Interviewer: The target is a response regulatory domain-containing protein from a Dehalococcoidia bacterium: MQEQRRVLVVGRDTDDMDTVTSTLEGSGYSVTGTLHDDIAIDLAASSEFDAILMADMTQKERTELRGEVLRKQPKIKVVQAEGPESVLTLLKQALR

The starting antibody Fv, numbered sequentially along each chain, is: VH: QVQLKQSGAELMKPGASVKISCKATGYTFNLYNIEWVKQRPGHGLEWIGEIFPLISLTNYNEKFKGKATLTADTSSNTAYMQLSSLTSEDSAVYYCARPRGGSYVGGPGGYLEFWGQGTSVTVSS VL: DIQLTQSPASLSASVGETVTITCRASGNIKNKLAWYQQKQGKSPQLLVYNANNLADGVPSRFSGSGSGTQYSLKINSLQPEDFGNYYCQHIYTYPPTFGGGTKLELK

Predicted complex (target, then binder):
């Protein structure tokens, strides 16, 4: 039985996060979102996600979070989006 | 279908403690907040706090710290709220609720789409 | 804490009328506002989220509007089942708070 794909979304701006979350949920993904990197790491340590999507983060922030999350889930797909309009395309590519 | 079923009405004496349950069905319990709301007759609605069951992350309204304790049992898909040191001010209807999708873990709650039926707590004088 | 002030506190209207309830926030809540309906003896029900989005199953005669600190719920062509209490709530910062409510009664 195939379950809904589960995506962890981490960002900084609530308007962008609302848009990303709505877009992904509208395409059938289960989204768990947070604005806090420490919560994202705890979530990754506690449950399996198919992908983590990072939005509105600097290169340094992305590199650090990616490292911590991959330690918890080495097979998680990591997606970086430059803006909300590309997020669905990049996610589908990563999960194929 | 998402459903939240709360435990039944409670008649309590001052100084006692009460624990209200909220059994969730129809969704993945661990991946949504459960939020708690107090309604006193004539006083509207007050947000008590929330718990994200997967990581037991709680956030409380400062007004209810020391009064309310939120827990969740992921094996039974049940959230709990314990109220301590009951006074007549605690007489109210208490709701558990689950937000619609798109709420954030560690954020200030969500849009409460699904509600339990409410649990009446009456503290005798 | 951000406080929400609803007006009016009570309102009498007839079936078929159009009514507007307002919610004023003590600070900018950036459209993070919900409207709930509560009928006597029942749990609240979500009507509107994000200030202007109708929740699933809510009739189109309901609409939300506003921005910043000023928000409104409009009910066109009032029906008998619309009488009850209405509450706004923000979810912009901890703690989310509710307005004091508006009782909508049949005239």
């Amino acid at each position: 039985m195939q379950e809904q794909r589960r995506v962890l979304v981490v960002g900084r701006d609530t308007d962008d996060m609302d848009t990303v979350t709505s877009t992904l949920e509208g395409s059938g993904y289960s989204v768990t979102g947070t604005l806090h990197d420490d919560i994202a790491i705890d979530l990754a340590a506690s449950s399996e996600f198919d992908a983590i999507l990072m939005a509105d983060m600097t290169q340094k922030e992305r590199t650090e979070l990616r490292g911590e999350v991959l330690r918890k889930q080495p097979k998680i797909k990591v997606v970086q989006a430059e803006g909300p309009e590309s997020v669905l395309t990049l996610l589908k590519q990563a999960l194929r | 279908q998402v459903q939240l079923k709360q435990s039944g009405a409670e008649l309590m004496k001052p100084g006692a403690s009460v624990k209200i349950s909220c059994k969730a069905t129809g969704y993945t319990f661990n991946l949504y907040n459960i939020e708690w709301v107090k309604q006193r007759p004539g006083h509207g609605l007050e947000w008590i706090g929330e718990i994200f069951p997967l990581i037991s992350l709680t956030n409380y309204n400062e007004k209810f710290k020391g009064k309310a304790t939120l827990t969740a049992d992921t094996s039974s898909n049940t959230a709990y709220m314990q109220l301590s040191s009951l006074t007549s001010e605690d007489s109210a209807v208490y709701y558990c609720a689950r937000p619609r999708g798109g709420s954030y873990v560690g954020g200030p709650g969500g849009y409460l789409e699904f509600w339990g039926q409410g649990t009446s707590v009456t503290v005798s004088s | 804490d951000i406080q929400l002030t609803q007006s009016p506190a009570s309102l009498s209207a007839s079936v078929g009328e159009t009514v507007t309830i307002t919610c004023r926030a003590s600070g900018n809540i950036k459209n993070k506002l919900a409207w709930y309906q509560q009928k006597q003896g029942k749990s609240p029900q979500l009507l509107v989220y994000n200030a202007n989005n109708l929740a699933d199953g809510v009739p189109s005669r309901f609409s939300g509007s506003g921005s910043g600190t000023q928000y409104s719920l409009k009910i066109n062509s009032l029906q008998p089942e619309d009488f009850g209490n209405y509450y706004c709530q923000h979810i912009y910062t901890y703690p989310p708070t509710f307005g004091g409510g508006t009782k909508l009664e049949l005239k």

Designer: Every structure and outcome here is a computed prediction, not a laboratory measurement.

Interviewer: With H: and L: marking the antibody's heavy and light chains and target residues unprefixed, what does H:Ile55Leu + H:Leu57Gly + H:Val105Ile do?

Designer: In CDR-H2, H:Ile55 packs against Asp42 and Leu43, and H:Leu57 against Ile39. In CDR-H3, H:Val105 touches Ile39 and Leu43 while its backbone hydrogen-bonds to Gly33 and Thr34. The trial is predicted to destabilize the complex greatly. No reliable pose emerges, so the cause is unclear.

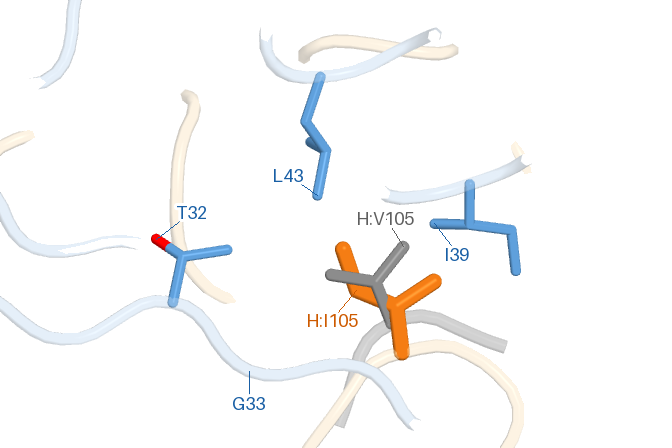
H:Val105Ile near target Gly33, Ile39 and Leu43, with the old side chain gray, the new orange and the target blue. These views use one predicted model apiece and draw its polar contacts as dashes; the discussion ignores those that don't recur across predictions.

Interviewer: What about H:Ile55Tyr + H:Gly101Ala + H:Gly106Met?

Designer: Besides changing H:Ile55, this replaces glycines that graze Glu25 (H:Gly101) and His36 and Ile39 (H:Gly106). It is computed to be highly unfavorable. The placement is uncertain; added bulk may crowd the interface.

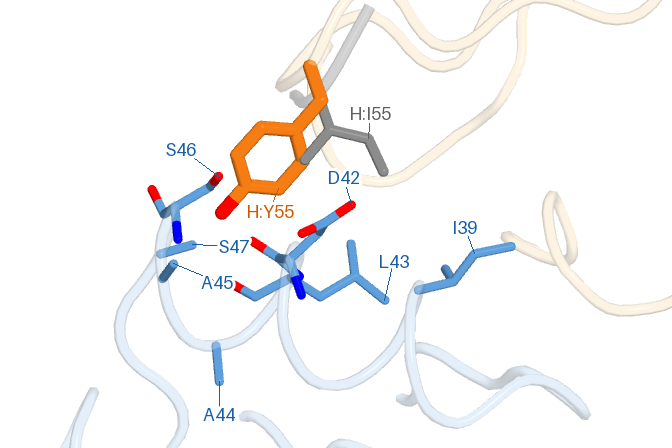
H:Ile55Tyr overlaid on the earlier pose, near Asp42 and Leu43.

Interviewer: And H:Leu54Ala + H:Val105Ser?

Designer: H:Leu54 rests on Ser46 and Ser47, and H:Val105 on Ile39 and Leu43. Shrinking both is predicted to impair binding severely. No convincing arrangement appears, perhaps because nonpolar packing is lost.

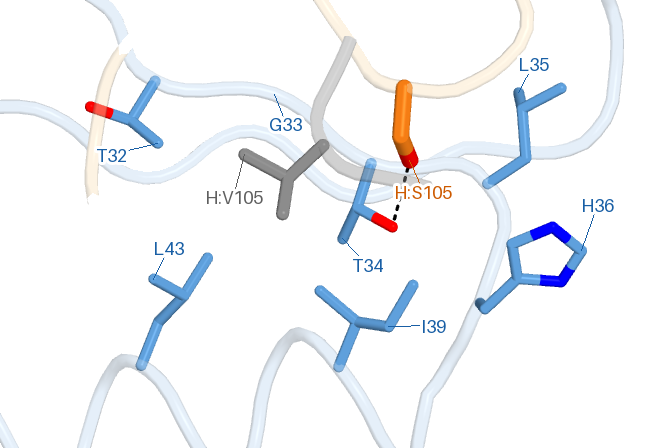
H:Val105Ser near Gly33, Thr34 and Ile39.

Interviewer: How does H:Ile55Phe + L:Lys32Met fare?

Designer: H:Ile55 sits on the Asp42 and Leu43 helix, and L:Lys32, in CDR-L1, forms a salt bridge with Asp18. The pair is computed to be strongly unfavorable. Phenylalanine keeps isoleucine's partners, but methionine merely packs on Thr14, Asp15 and Asp18. The pose shifts, and H:Leu57 leaves Ile39. Removing a positive charge beside two aspartates plausibly contributes.

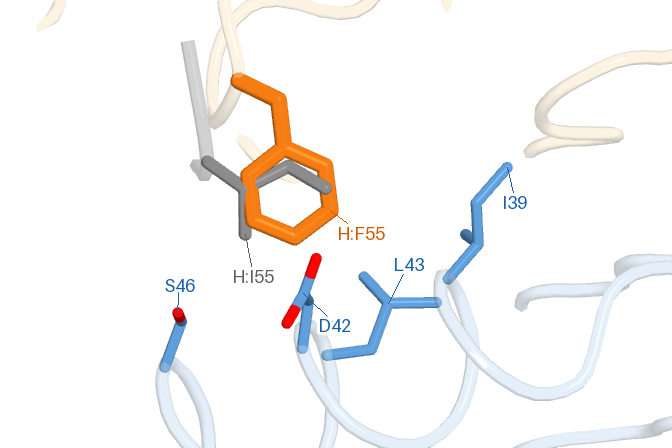
H:Ile55Phe near Asp42 and Leu43.

Interviewer: What happens with H:Leu54Val + H:Tyr104Lys?

Designer: H:Leu54 covers both serines, while H:Tyr104 packs on Met17 and Gly33 and hydrogen-bonds to Asp18. Predicted binding is greatly impaired. Valine keeps only Ser46, lysine just brushes its neighbors, and packing on Arg6 and Leu43 loosens elsewhere. Either mutation could be responsible.

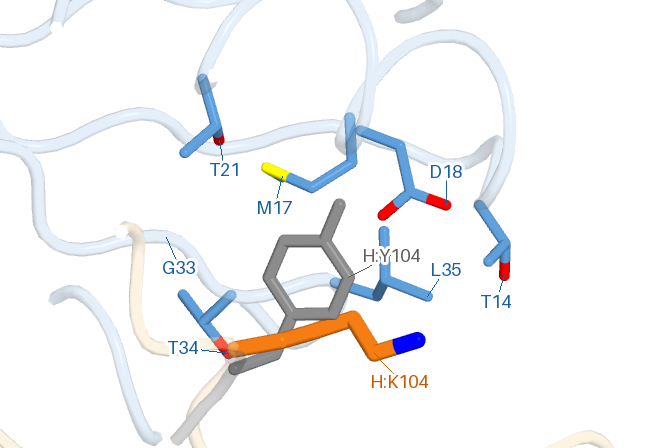
H:Tyr104Lys near Met17, Asp18 and Gly33.

Interviewer: And H:Leu57Tyr + H:Gly101Pro + H:Gly107Tyr?

Designer: H:Leu57 touches Ile39, H:Gly101 skims Glu25, and H:Gly107 has no steady partner. This trial is predicted to stabilize the complex, and it becomes the parent sequence. H:Tyr57 retains Ile39, H:Tyr107 reaches Thr14 and Leu35, and the H:Gly106 backbone hydrogen-bonds to His36, though H:Val105 loses Leu43. New aromatic packing and a loop stiffened by proline may both help.

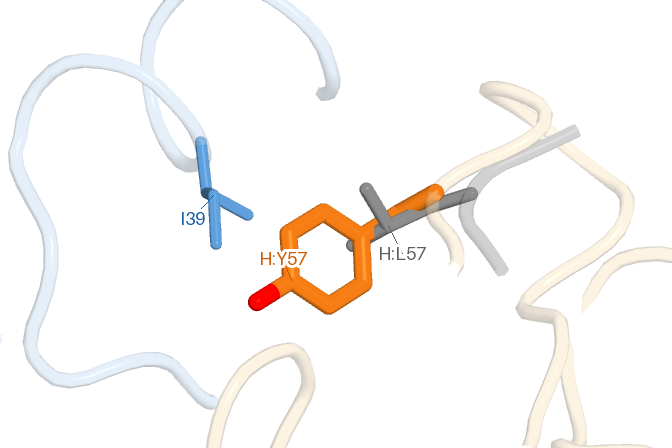
H:Leu57Tyr beside Ile39.

Interviewer: What does H:Tyr104Asn do alone?

Designer: The tyrosine now packs on Met17, Gly33 and Leu35 and hydrogen-bonds to Asp18 and the Met17 backbone. Replacing it is predicted to destabilize the complex sharply. The antibody docks differently, with asparagine grazing Asp37 and Asp38. A short, neutral side chain probably cannot reach far enough to hold Asp18.

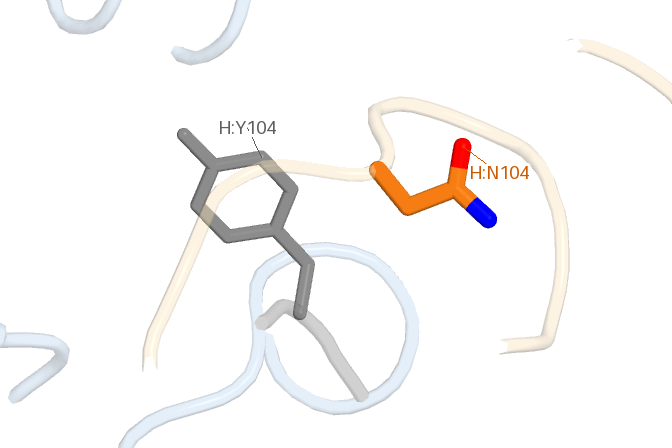
H:Tyr104Asn with the old binder overlaid on the new pose, and no target residue close enough to draw.

Interviewer: How about H:Gly102Asn + H:Val105Met + L:Lys32Asn?

Designer: H:Gly102 lightly touches Thr21 and Glu25, H:Val105 bonds to the target strand and packs on Ile39, and L:Lys32 pairs with Asp18. The combination is computed to be very unfavorable. Its pose is unresolved, though asparagine cannot supply that salt bridge.

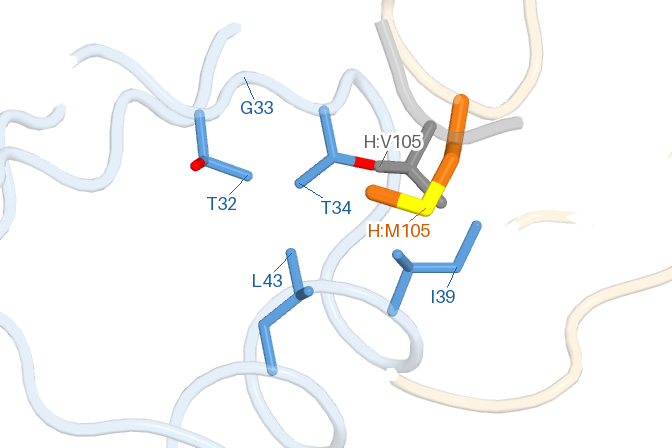
H:Val105Met near Gly33, Thr34 and Ile39.

Interviewer: And H:Leu31Tyr + H:Val105Tyr?

Designer: H:Leu31, in CDR-H1, makes only glancing contact with Arg6 and Thr32, while H:Val105 lies against the strand. The trial is predicted to impair binding heavily. No dependable pose results; a ring at H:105 may not fit.

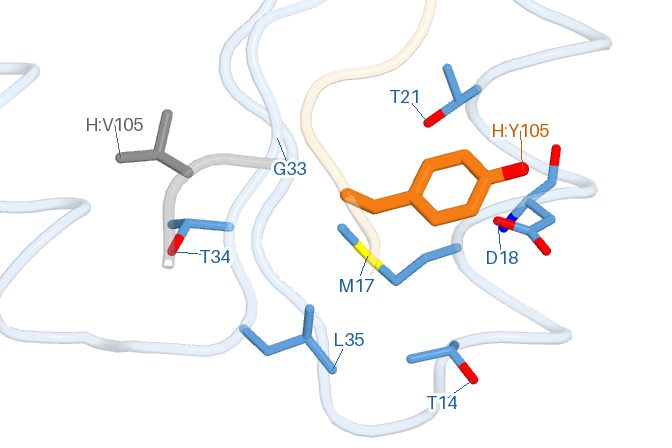
H:Val105Tyr overlaid on the earlier pose, near Met17, Asp18 and Gly33.

Interviewer: What of H:Leu54Tyr + H:Tyr107Phe + L:Lys30Tyr?

Designer: H:Leu54 meets the serines, H:Tyr107 meets Thr14 and Leu35, and L:Lys30 has no lasting contact. Together, the mutations are predicted to destabilize the complex badly. With the docking uncertain, contacts offer no explanation.

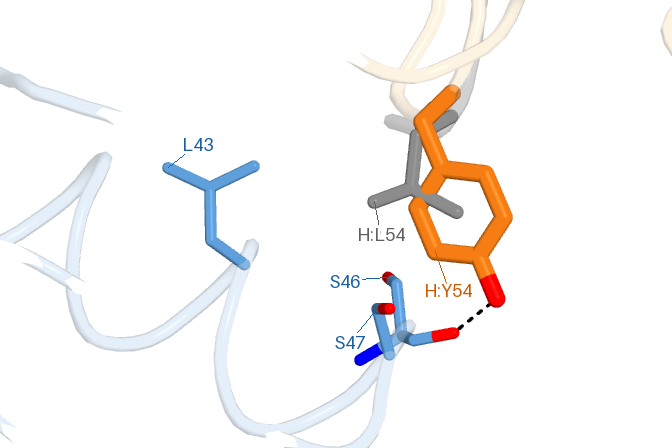
H:Leu54Tyr near Leu43, Ser46 and Ser47.

Interviewer: And H:Leu31Phe by itself?

Designer: The leucine only skims Arg6 and Thr32. This mutation is predicted to improve binding and joins the parent sequence. Phenylalanine packs on Arg6, Ser47 and Phe49, although H:Tyr104 loses Leu35. The larger, flat ring likely fills space that leucine leaves open.

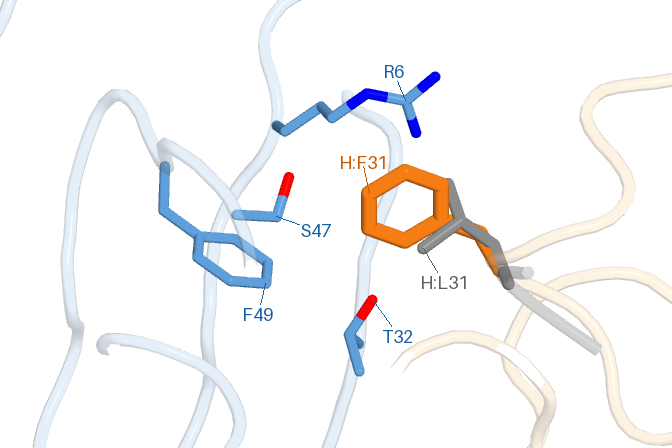
H:Leu31Phe near Arg6, Ser47 and Phe49.

Interviewer: What comes of H:Leu54Ala + H:Pro101Lys + H:Val105Thr?

Designer: These residues touch the serines, Glu25 (faintly), and the strand plus Ile39, respectively. The result is computed to be far less favorable. Yet lysine gains a Glu25 salt bridge and a Ser22 hydrogen bond, and threonine keeps valine's contacts. Alanine scarcely reaches the serines. Lost packing, loop rigidity or nonpolar character may outweigh the new bonds.

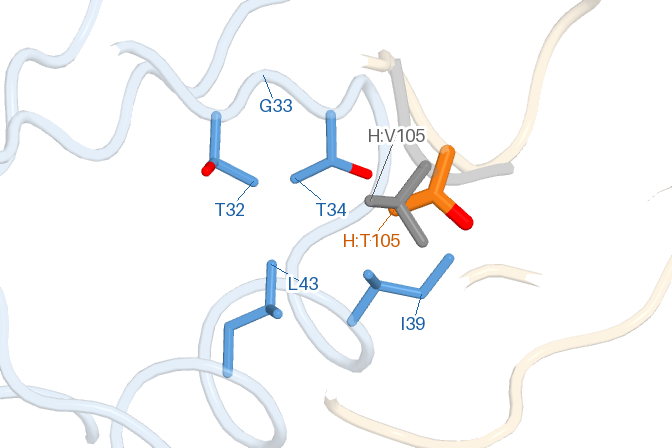
H:Val105Thr near Gly33, Thr34 and Ile39.

Interviewer: And H:Ile55Arg + H:Tyr107Glu?

Designer: H:Ile55 packs on Asp42 and Leu43, and H:Tyr107 on Thr14 and Leu35. A large destabilization is predicted. Arginine forms salt bridges with Asp38 and Asp42, but glutamate lands near the like-charged Asp18. H:Leu54 slides off the serines, and H:Val105 loses its Thr34 bond. Repulsion and displaced packing probably cancel any gain.

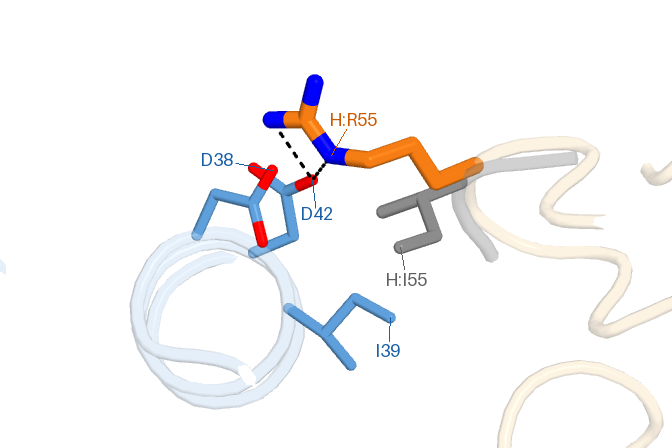
H:Ile55Arg near Asp38 and Asp42, with the old binder overlaid on the new pose.

Interviewer: How does H:Phe52Ala + H:Tyr104His + H:Gly106Arg turn out?

Designer: H:Phe52 packs on Thr32 and Leu43, H:Tyr104 engages Met17, Asp18 and Thr21, and H:Gly106 brushes His36 and Ile39. The trial is computed to be deeply unfavorable. In a different pose, alanine touches Ile39, histidine grazes Asp37 and Asp38, and arginine grazes Glu68. Losing two aromatic anchors may dislodge the antibody.

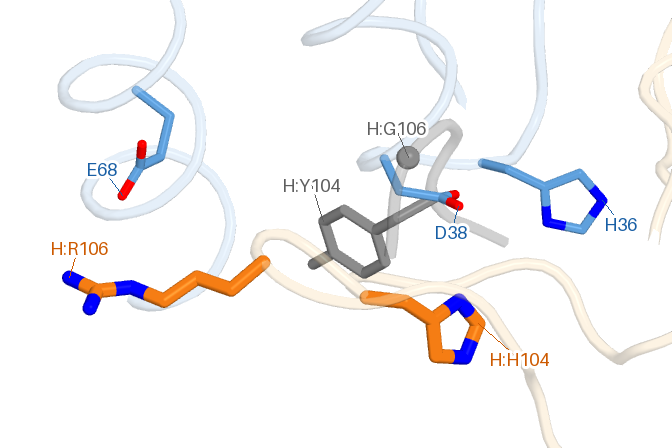
H:Tyr104His + H:Gly106Arg with His36, Asp38 and Glu68, the old binder overlaid on the new pose.

Interviewer: And H:Tyr104Lys + L:Tyr94Trp?

Designer: H:Tyr104 holds Met17, Asp18 and Thr21, while L:Tyr94, in CDR-L3, has no steady contact. This pair is predicted to improve binding and becomes the parent sequence. Lysine forms a salt bridge with Asp18, and H:Ser103 gains a backbone hydrogen bond with Val31. Tryptophan makes no stable contact, so any contribution is probably indirect. The same lysine misses that bridge in the earlier trial with H:Leu54Val, suggesting that its value depends on context.

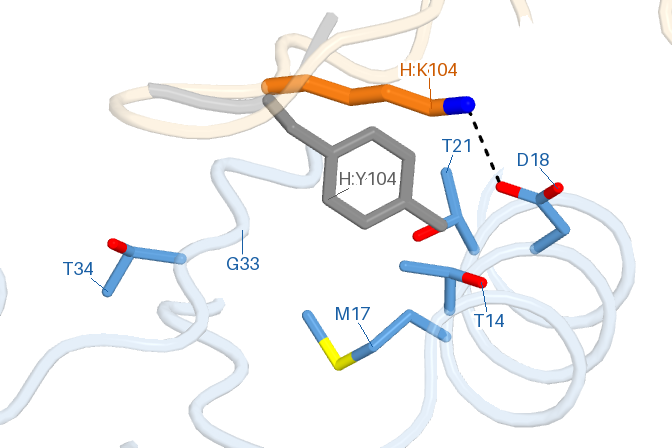
H:Tyr104Lys near Met17, Asp18 and Thr21.

Interviewer: What about H:Ile55Tyr + H:Val105Arg?

Designer: H:Ile55 still rests on Asp42 and Leu43, and H:Val105 on the strand and Ile39. The mutations are predicted to impair binding drastically. No credible pose forms; both side chains may be too large.

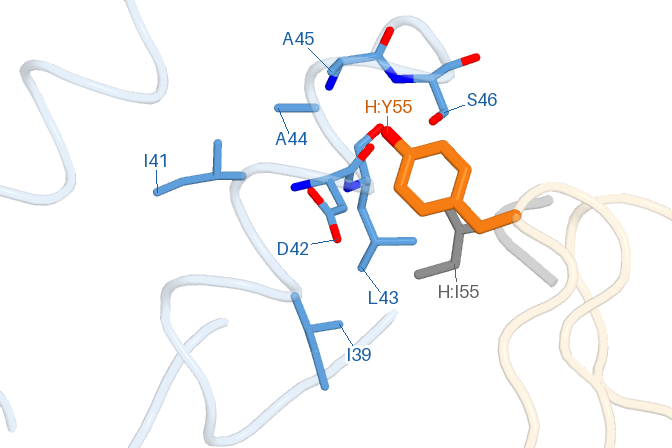
H:Ile55Tyr overlaid on the earlier pose, near Asp42 and Leu43.

Interviewer: Which design is best overall?

Designer: The one carrying H:Leu31Phe + H:Leu57Tyr + H:Gly101Pro + H:Tyr104Lys + H:Gly107Tyr + L:Tyr94Trp. It has a confidently modelled interface and is predicted to bind far better than the start: VH: QVQLKQSGAELMKPGASVKISCKATGYTFNFYNIEWVKQRPGHGLEWIGEIFPLISYTNYNEKFKGKATLTADTSSNTAYMQLSSLTSEDSAVYYCARPRPGSKVGYPGGYLEFWGQGTSVTVSS VL: DIQLTQSPASLSASVGETVTITCRASGNIKNKLAWYQQKQGKSPQLLVYNANNLADGVPSRFSGSGSGTQYSLKINSLQPEDFGNYYCQHIYTWPPTFGGGTKLELK

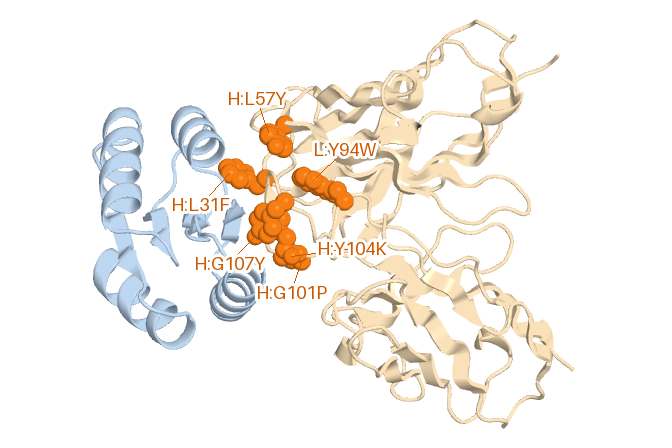
The final complex, with the target pale blue, the binder pale orange and the changed side chains as orange spheres.

Interviewer: What does this target want from a binder?

Designer: The predictions favor a CDR-H3 backbone that hydrogen-bonds along Val31, Gly33, Thr34 and His36, with compact valine at H:105 against Ile39. They favor nonpolar packing on the helix bearing Ile39 and Leu43, from H:Phe52, H:Leu54, H:Ile55 and H:Tyr57. Aromatic rings suit H:31, against Arg6 and Phe49, and H:107, against Thr14 and Leu35. The acidic patch favors lysines, with L:Lys32 reaching Asp15 and Asp18, and H:Lys104 reaching Asp18 in the right context.

They disfavor asparagine at H:104. Negative charge near Asp18, loss of L:Lys32, and replacements at H:54, H:55 or H:105 also look best avoided, although those changes appear only in combination.